Biochemist: A tryptophan sits in a loop just before a strand at this site. What are the proteins?

Structural biologist: The target is bacterial 3-oxoacyl-[acyl-carrier-protein] reductase, and the binder is a 70-residue minibinder. All structures and outcomes here are model predictions, unverified by experiment.

Biochemist: The target sequence is: MDHASWRTVLATNLDGVFNCTKVFIDGMITQGWGRVVNITSVIGQIGNFGQVNYAASKAGVAAFTKSLAKEVAAKGITVNAVAPGFIETEMVTTIPEKVRARLLEQIPMRRFGRGEEVARACVYLCSADGDYITGSELMLNGGLYM

The starting binder is: ENMKIPGKINKDKDGKYPNPLLINVWVEDEDELDFIFDEALELMKEIEERLKDDDDDDTNYVLTIELVVN

How do they meet?

Structural biologist: The binder's first strand pairs with target Arg35 through Ser41, beside that tryptophan, Trp33. Its helix lies against target Ala119 and Val123.

Biochemist: What does L21V/N24I/W26H do to the binder?

Structural biologist: Predicted affinity rises, and this mutant becomes the template. All three lie on the first strand. Val21 keeps leucine's contacts with target Trp33, Arg35 and Cys126. Ile24 trades a hydrogen bond to target Asn38 for packing against Thr21, while the smaller His26 retains its own bond to Asn38. Valine and isoleucine favor strands, which may help.

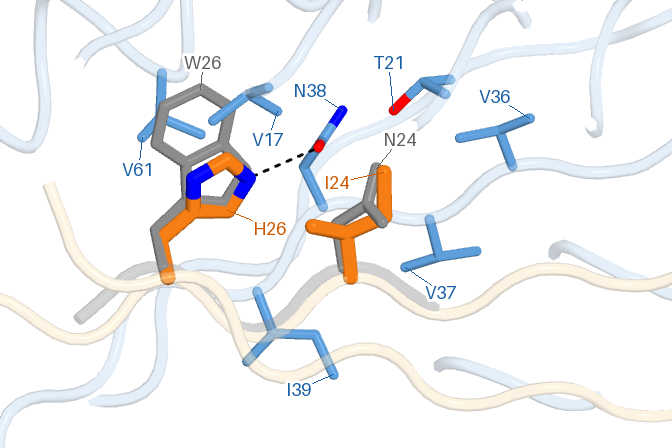
W26H and N24I near target Thr21, Asn38 and Val61, with old side chains gray, new ones orange and target residues blue. The close-ups each come from a single predicted structure, whose polar contacts are dashed; the discussion ignores those that don't recur across predictions.

Biochemist: And I9M/E39M/E46F?

Structural biologist: Predicted binding is weaker. On the helix, Met39 adds contact with target Val42, and Phe46 meets target Ala119 as glutamate did. Loop residue Met9 stays marginal. The contacts don't explain the decline.

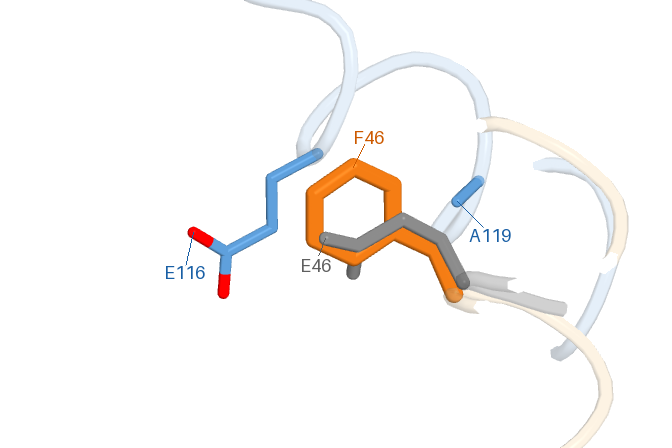
E46F beside target Glu116 and Ala119.

Biochemist: What about K13E/N19R/E42K?

Structural biologist: It is predicted to improve binding and becomes the template. Arg19 lies against target Trp33, as asparagine did, and could offer the ring a cation–π interaction. Positions 13 and 42 make no lasting target contact, so the source of the gain is uncertain.

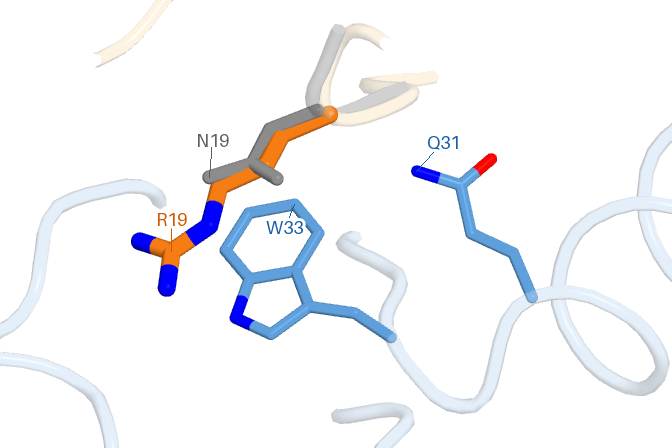
N19R near target Gln31 and Trp33.

Biochemist: How does Y17M/L22F/E66D fare?

Structural biologist: Predicted affinity falls sharply. Met17 loosens from target Gln31, and the shorter Asp66, on the second strand, loses the hydrogen bond to target Thr21. Phe22 still meets target Phe24, but the binder shifts, perhaps to accommodate the ring.

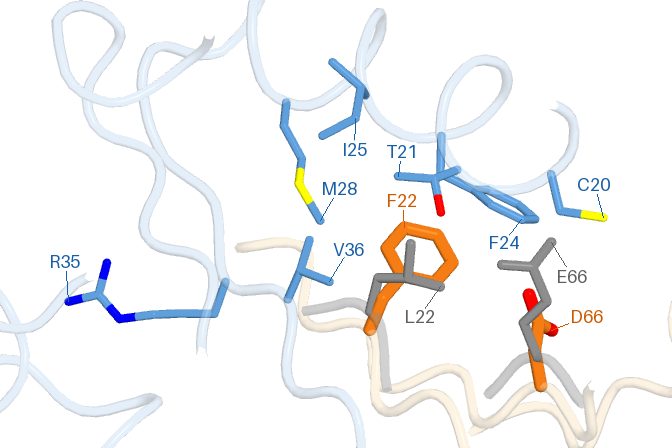
L22F and E66D near target Thr21 and Phe24.

Biochemist: And M3W/V21Y/E39Y?

Structural biologist: Predicted binding is much weaker. Trp3 loses methionine's contact with target Thr8, Tyr21 gives up target Arg35, and Tyr39 exchanges target Thr89 for Val42. Tyrosine may be too bulky at 21, though it isn't changed alone.

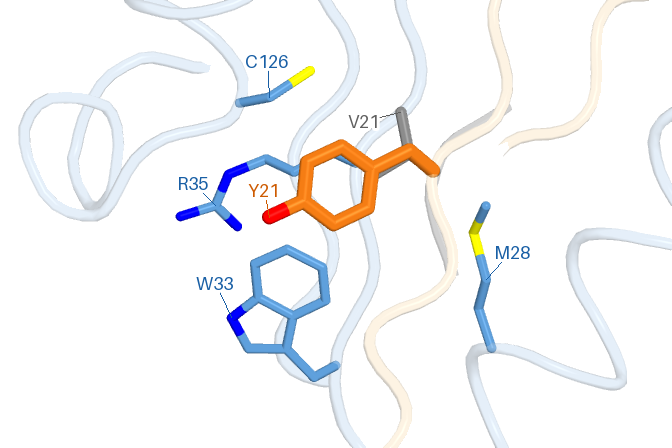
V21Y among target Trp33, Arg35 and Cys126.

Biochemist: What happens with Y17R/P20K/I47V/R50I?

Structural biologist: This is predicted to impair binding. Lys20 keeps the strand pairing but loses proline's packing against target Gln31 and Trp33, a plausible cost. Arg17 hydrogen-bonds to target Gln31. On the helix, Val47 loses target Cys122, and Ile50 removes a positive charge beside target Arg120.

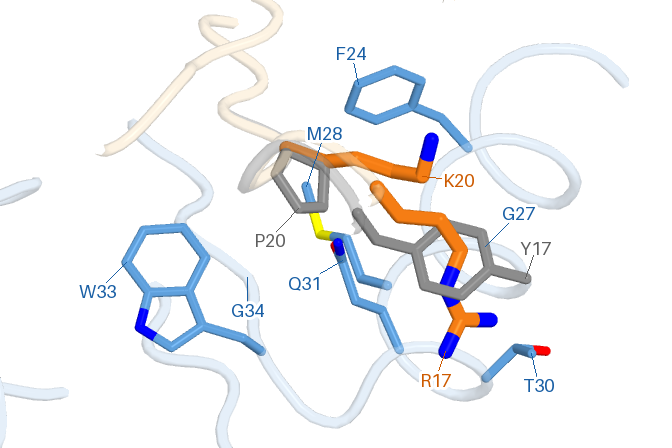
P20K and Y17R near target Met28, Gln31 and Trp33.

Biochemist: And R19K/F37W/I65E?

Structural biologist: Predicted affinity falls. Lys19 still meets target Trp33, but Trp37 contacts target Thr8 instead of Trp6, and the binder moves. Glu65 now lies against target Trp6, whose ring may be a poor neighbor for a carboxylate.

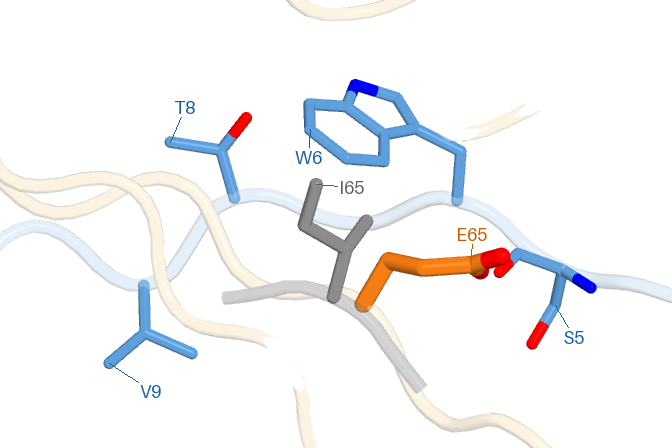
I65E near target Trp6, Thr8 and Val9.

Biochemist: What comes of E1Q/E32F/D54Q/L67S?

Structural biologist: A large fall in predicted affinity. Phe32 finds a hydrophobic patch including target Phe86, Met91 and Ile95, while the other three make little or no contact. However, the binder shifts, and its His26 loses hydrogen bonds to target Asn38 and Ile39. The new packing apparently cannot make up for that.

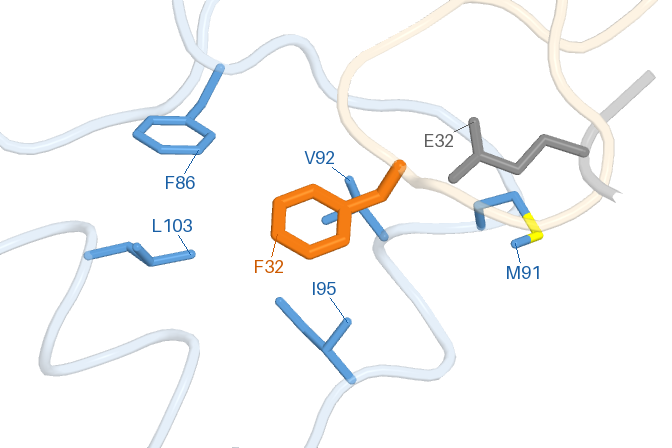
E32F near target Phe86, Met91 and Ile95, with the old binder laid onto the new pose.

Biochemist: And L43Y/K45F/L67Q/V68L?

Structural biologist: Predicted binding is far weaker. Leu43 rests against target Val118 and Ala119; tyrosine loses Val118 and reaches toward Gly115 and Glu116. Its bulk may drive the accompanying shift in pose. Phe45 and Gln67 have no stable target partner, and Leu68 adds target Cys20.

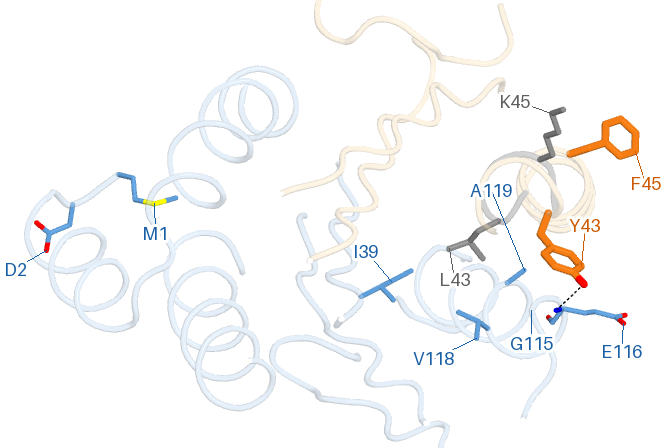
L43Y and K45F near target Glu116, Val118 and Ala119.

Biochemist: What about V21A/F35M/E48A?

Structural biologist: Predicted affinity is essentially unchanged, so the template stays. Ala21 only grazes target Arg35 and Cys126, Met35 keeps target Met91 but loses Ile43 and Thr89, and Ala48 brushes target Ala4. Smaller side chains seem tolerated here.

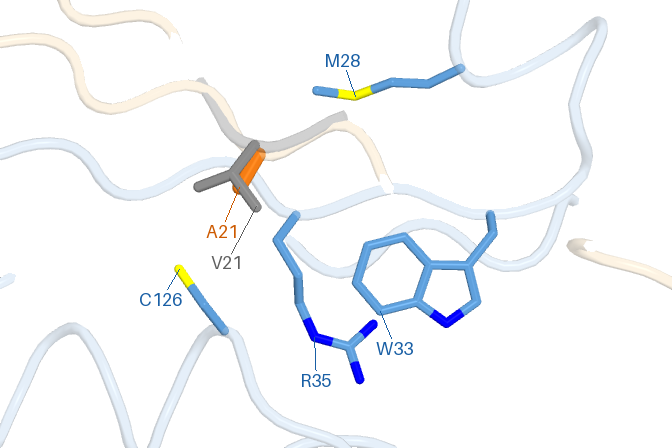
V21A near target Trp33, Arg35 and Cys126.

Biochemist: And E28K/F37L/Y61K?

Structural biologist: Predicted binding is weaker. Lys28, in a loop, loses glutamate's contact with target Ser57. Leu37 and Lys61 still meet target Trp6 and Trp33, respectively, but without aromatic rings. Any of these could contribute.

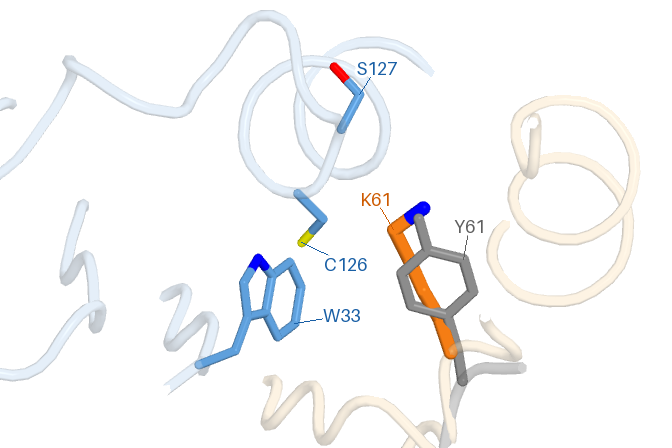
Y61K near target Trp33 and Cys126.

Biochemist: How about I47V/R50E/D54L/N70Q?

Structural biologist: Predicted binding is stronger, and this becomes the template. Glu50 replaces a like-charge encounter with target Arg120 by a salt bridge. Leu54 settles against target Ser127, Val47 keeps target Ala119 and Val123, and Gln70 stays peripheral. The charge reversal is an attractive explanation, though no mutant isolates it.

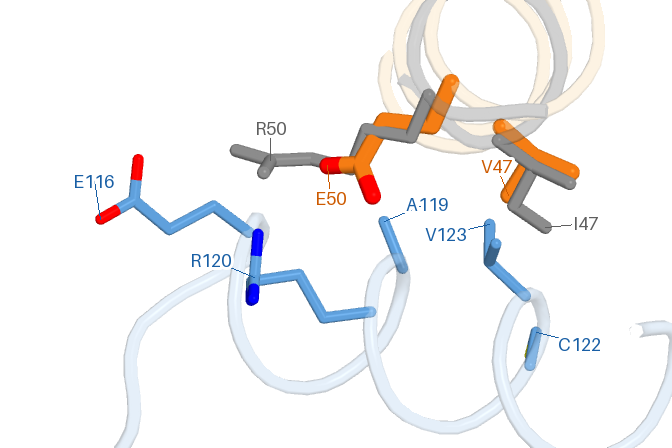
I47V and R50E near target Ala119, Arg120 and Val123.

Biochemist: And I9L/E39Q/E46D?

Structural biologist: Predicted affinity holds about level. Leu9 retains target Gln31, and Gln39 adds target Ile43 to Thr89. The shorter Asp46 loses a hydrogen bond to the backbone of target Glu116, suggesting that bond is dispensable.

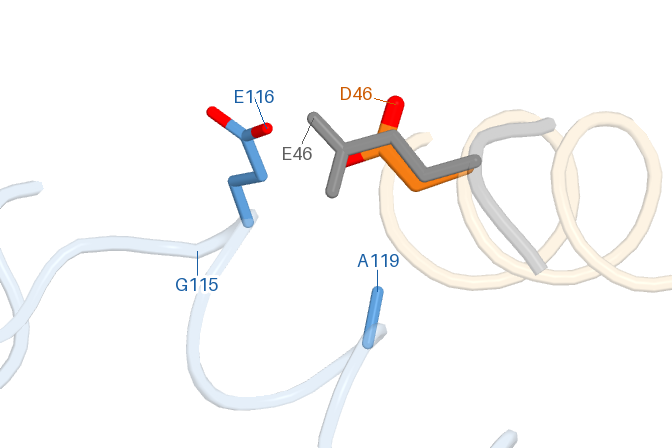
E46D near target Gly115, Glu116 and Ala119.

Biochemist: What does G7L/I9S/P18L/V21F do?

Structural biologist: It is predicted to impair binding. Leu7 loses glycine's backbone hydrogen bonds to target Gln31, and Ser9 and Leu18 loosen from that residue too. Phe21 gains target Val37 and Cys122 but leaves Trp33. Either the disturbed loop or the larger ring could be responsible.

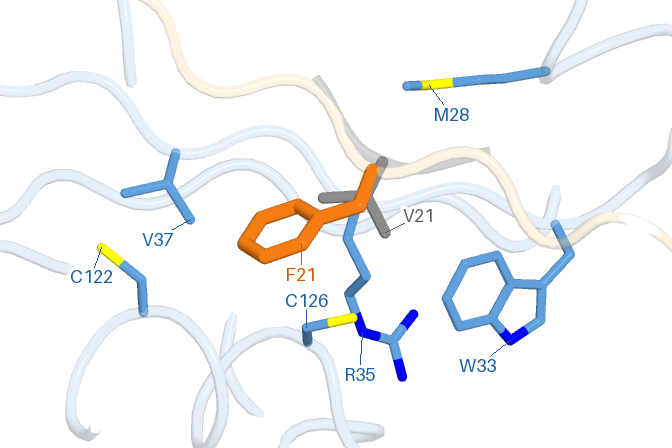
V21F among target Trp33, Val37, Cys122 and Cys126.

Biochemist: And V21Q/V25I/H26S?

Structural biologist: Predicted affinity falls steeply, and no reliable placement emerges. Glutamine brings polarity to the spot by target Trp33 and Cys126, and serine is probably too short to replace histidine against target Asn38 and Val61. Val25 had little contact to lose. Without a pose, these explanations are tentative.

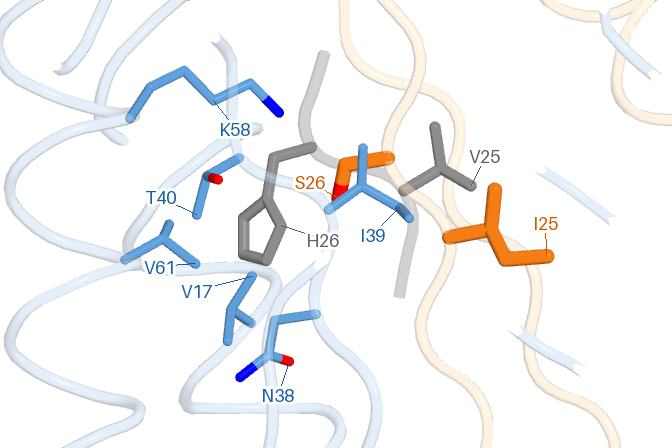
H26S and V25I near target Asn38, Ile39 and Val61.

Biochemist: What about K8R/I9D/I24V/L43V?

Structural biologist: There is little change in predicted binding. Arg8 and Asp9 leave target Gln31. Val24 loses target Thr21 but preserves the strand pairing, and Val43 keeps target Val118 and Ala119. Compact aliphatic residues seem sufficient at 24 and 43.

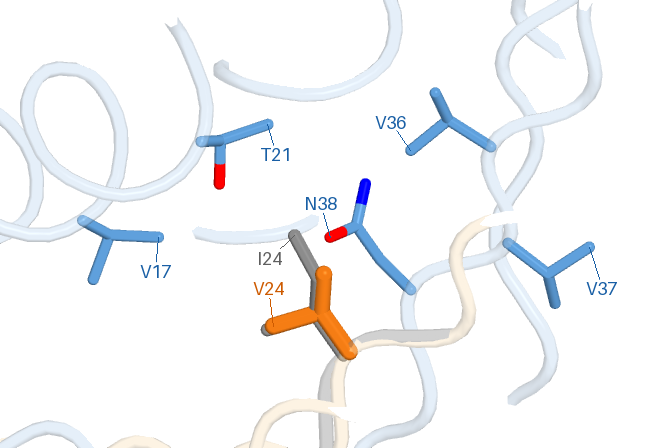
I24V near target Thr21 and Val37.

Biochemist: And Y17T/V21D/V69Y?

Structural biologist: Predicted binding is much weaker, with no trustworthy pose. Tyr17 and Val69 made only glancing contacts, so I suspect Asp21. Aspartate suits strands poorly and would put a charge against target Trp33 and Cys126, even with Arg35 nearby.

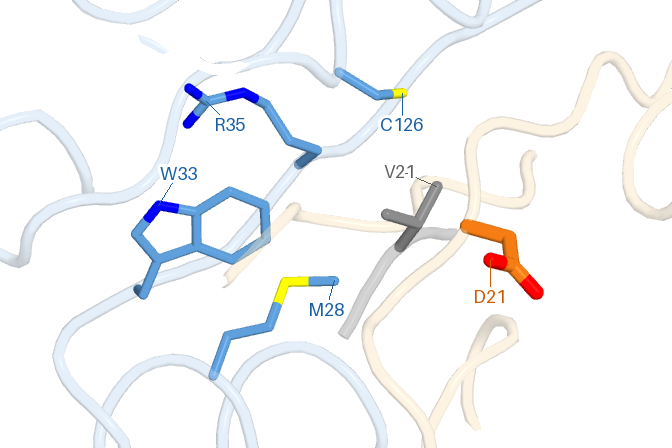
V21D near target Trp33, Arg35 and Cys126, with the mutant laid onto the template's pose.

Biochemist: How does L22F/Y61F/E66L fare?

Structural biologist: Predicted affinity falls a long way. Phe22 keeps target Phe24 but swaps Thr21 for Met28, Phe61 retains target Trp33, and Leu66 remains marginal. Both mutants containing L22F shift the binder, which implicates the ring, although both also alter position 66.

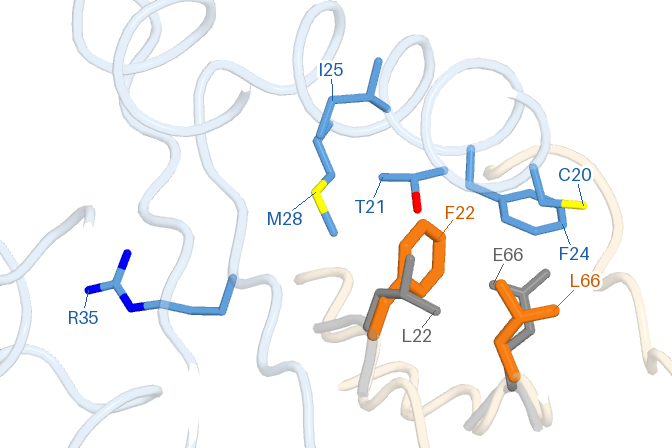
L22F and E66L near target Thr21, Phe24 and Met28.

Biochemist: Which design is best overall?

Structural biologist: The template carrying L21V/N24I/W26H, K13E/N19R/E42K and I47V/R50E/D54L/N70Q. Its predicted binding is far stronger than the starting binder's, with a confidently modelled interface.

Its sequence is: ENMKIPGKINKDEDGKYPRPVLIIVHVEDEDELDFIFDEALKLMKEVEEELKDLDDDDTNYVLTIELVVQ

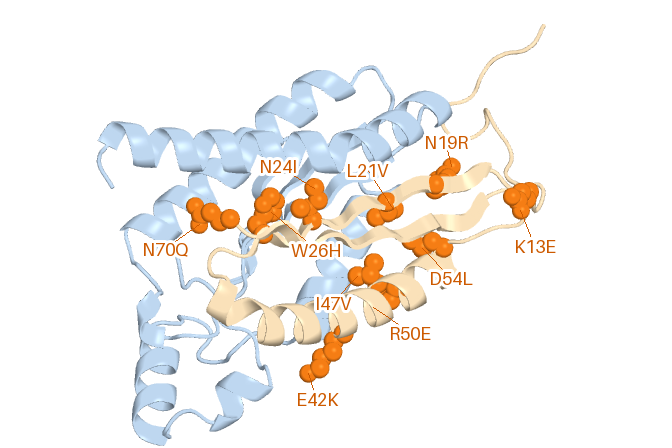
The final complex, with the target pale blue, the binder pale orange and side chains differing from the start as orange spheres.

Biochemist: So what does this target want from a binder?

Structural biologist: The predictions favor a strand, binder positions 20 to 26, paired with target Arg35 through Ser41. They favor proline at 20, a small or aliphatic residue at 21, leucine at 22, isoleucine or valine at 24, and histidine at 26 bonding to target Asn38. Binder Arg19 and Tyr61 contact target Trp33, and Gly7 holds target Gln31.

Along the helix, they favor aliphatic residues at 43 and 47 against target Ala119, glutamate at 50 opposite target Arg120, and leucine at 54. They argue against polar residues at 21, aromatic rings at 21, 22 or 43, and new packing that disrupts the strand pairing. Because the mutations come in groups, each individual preference remains an inference.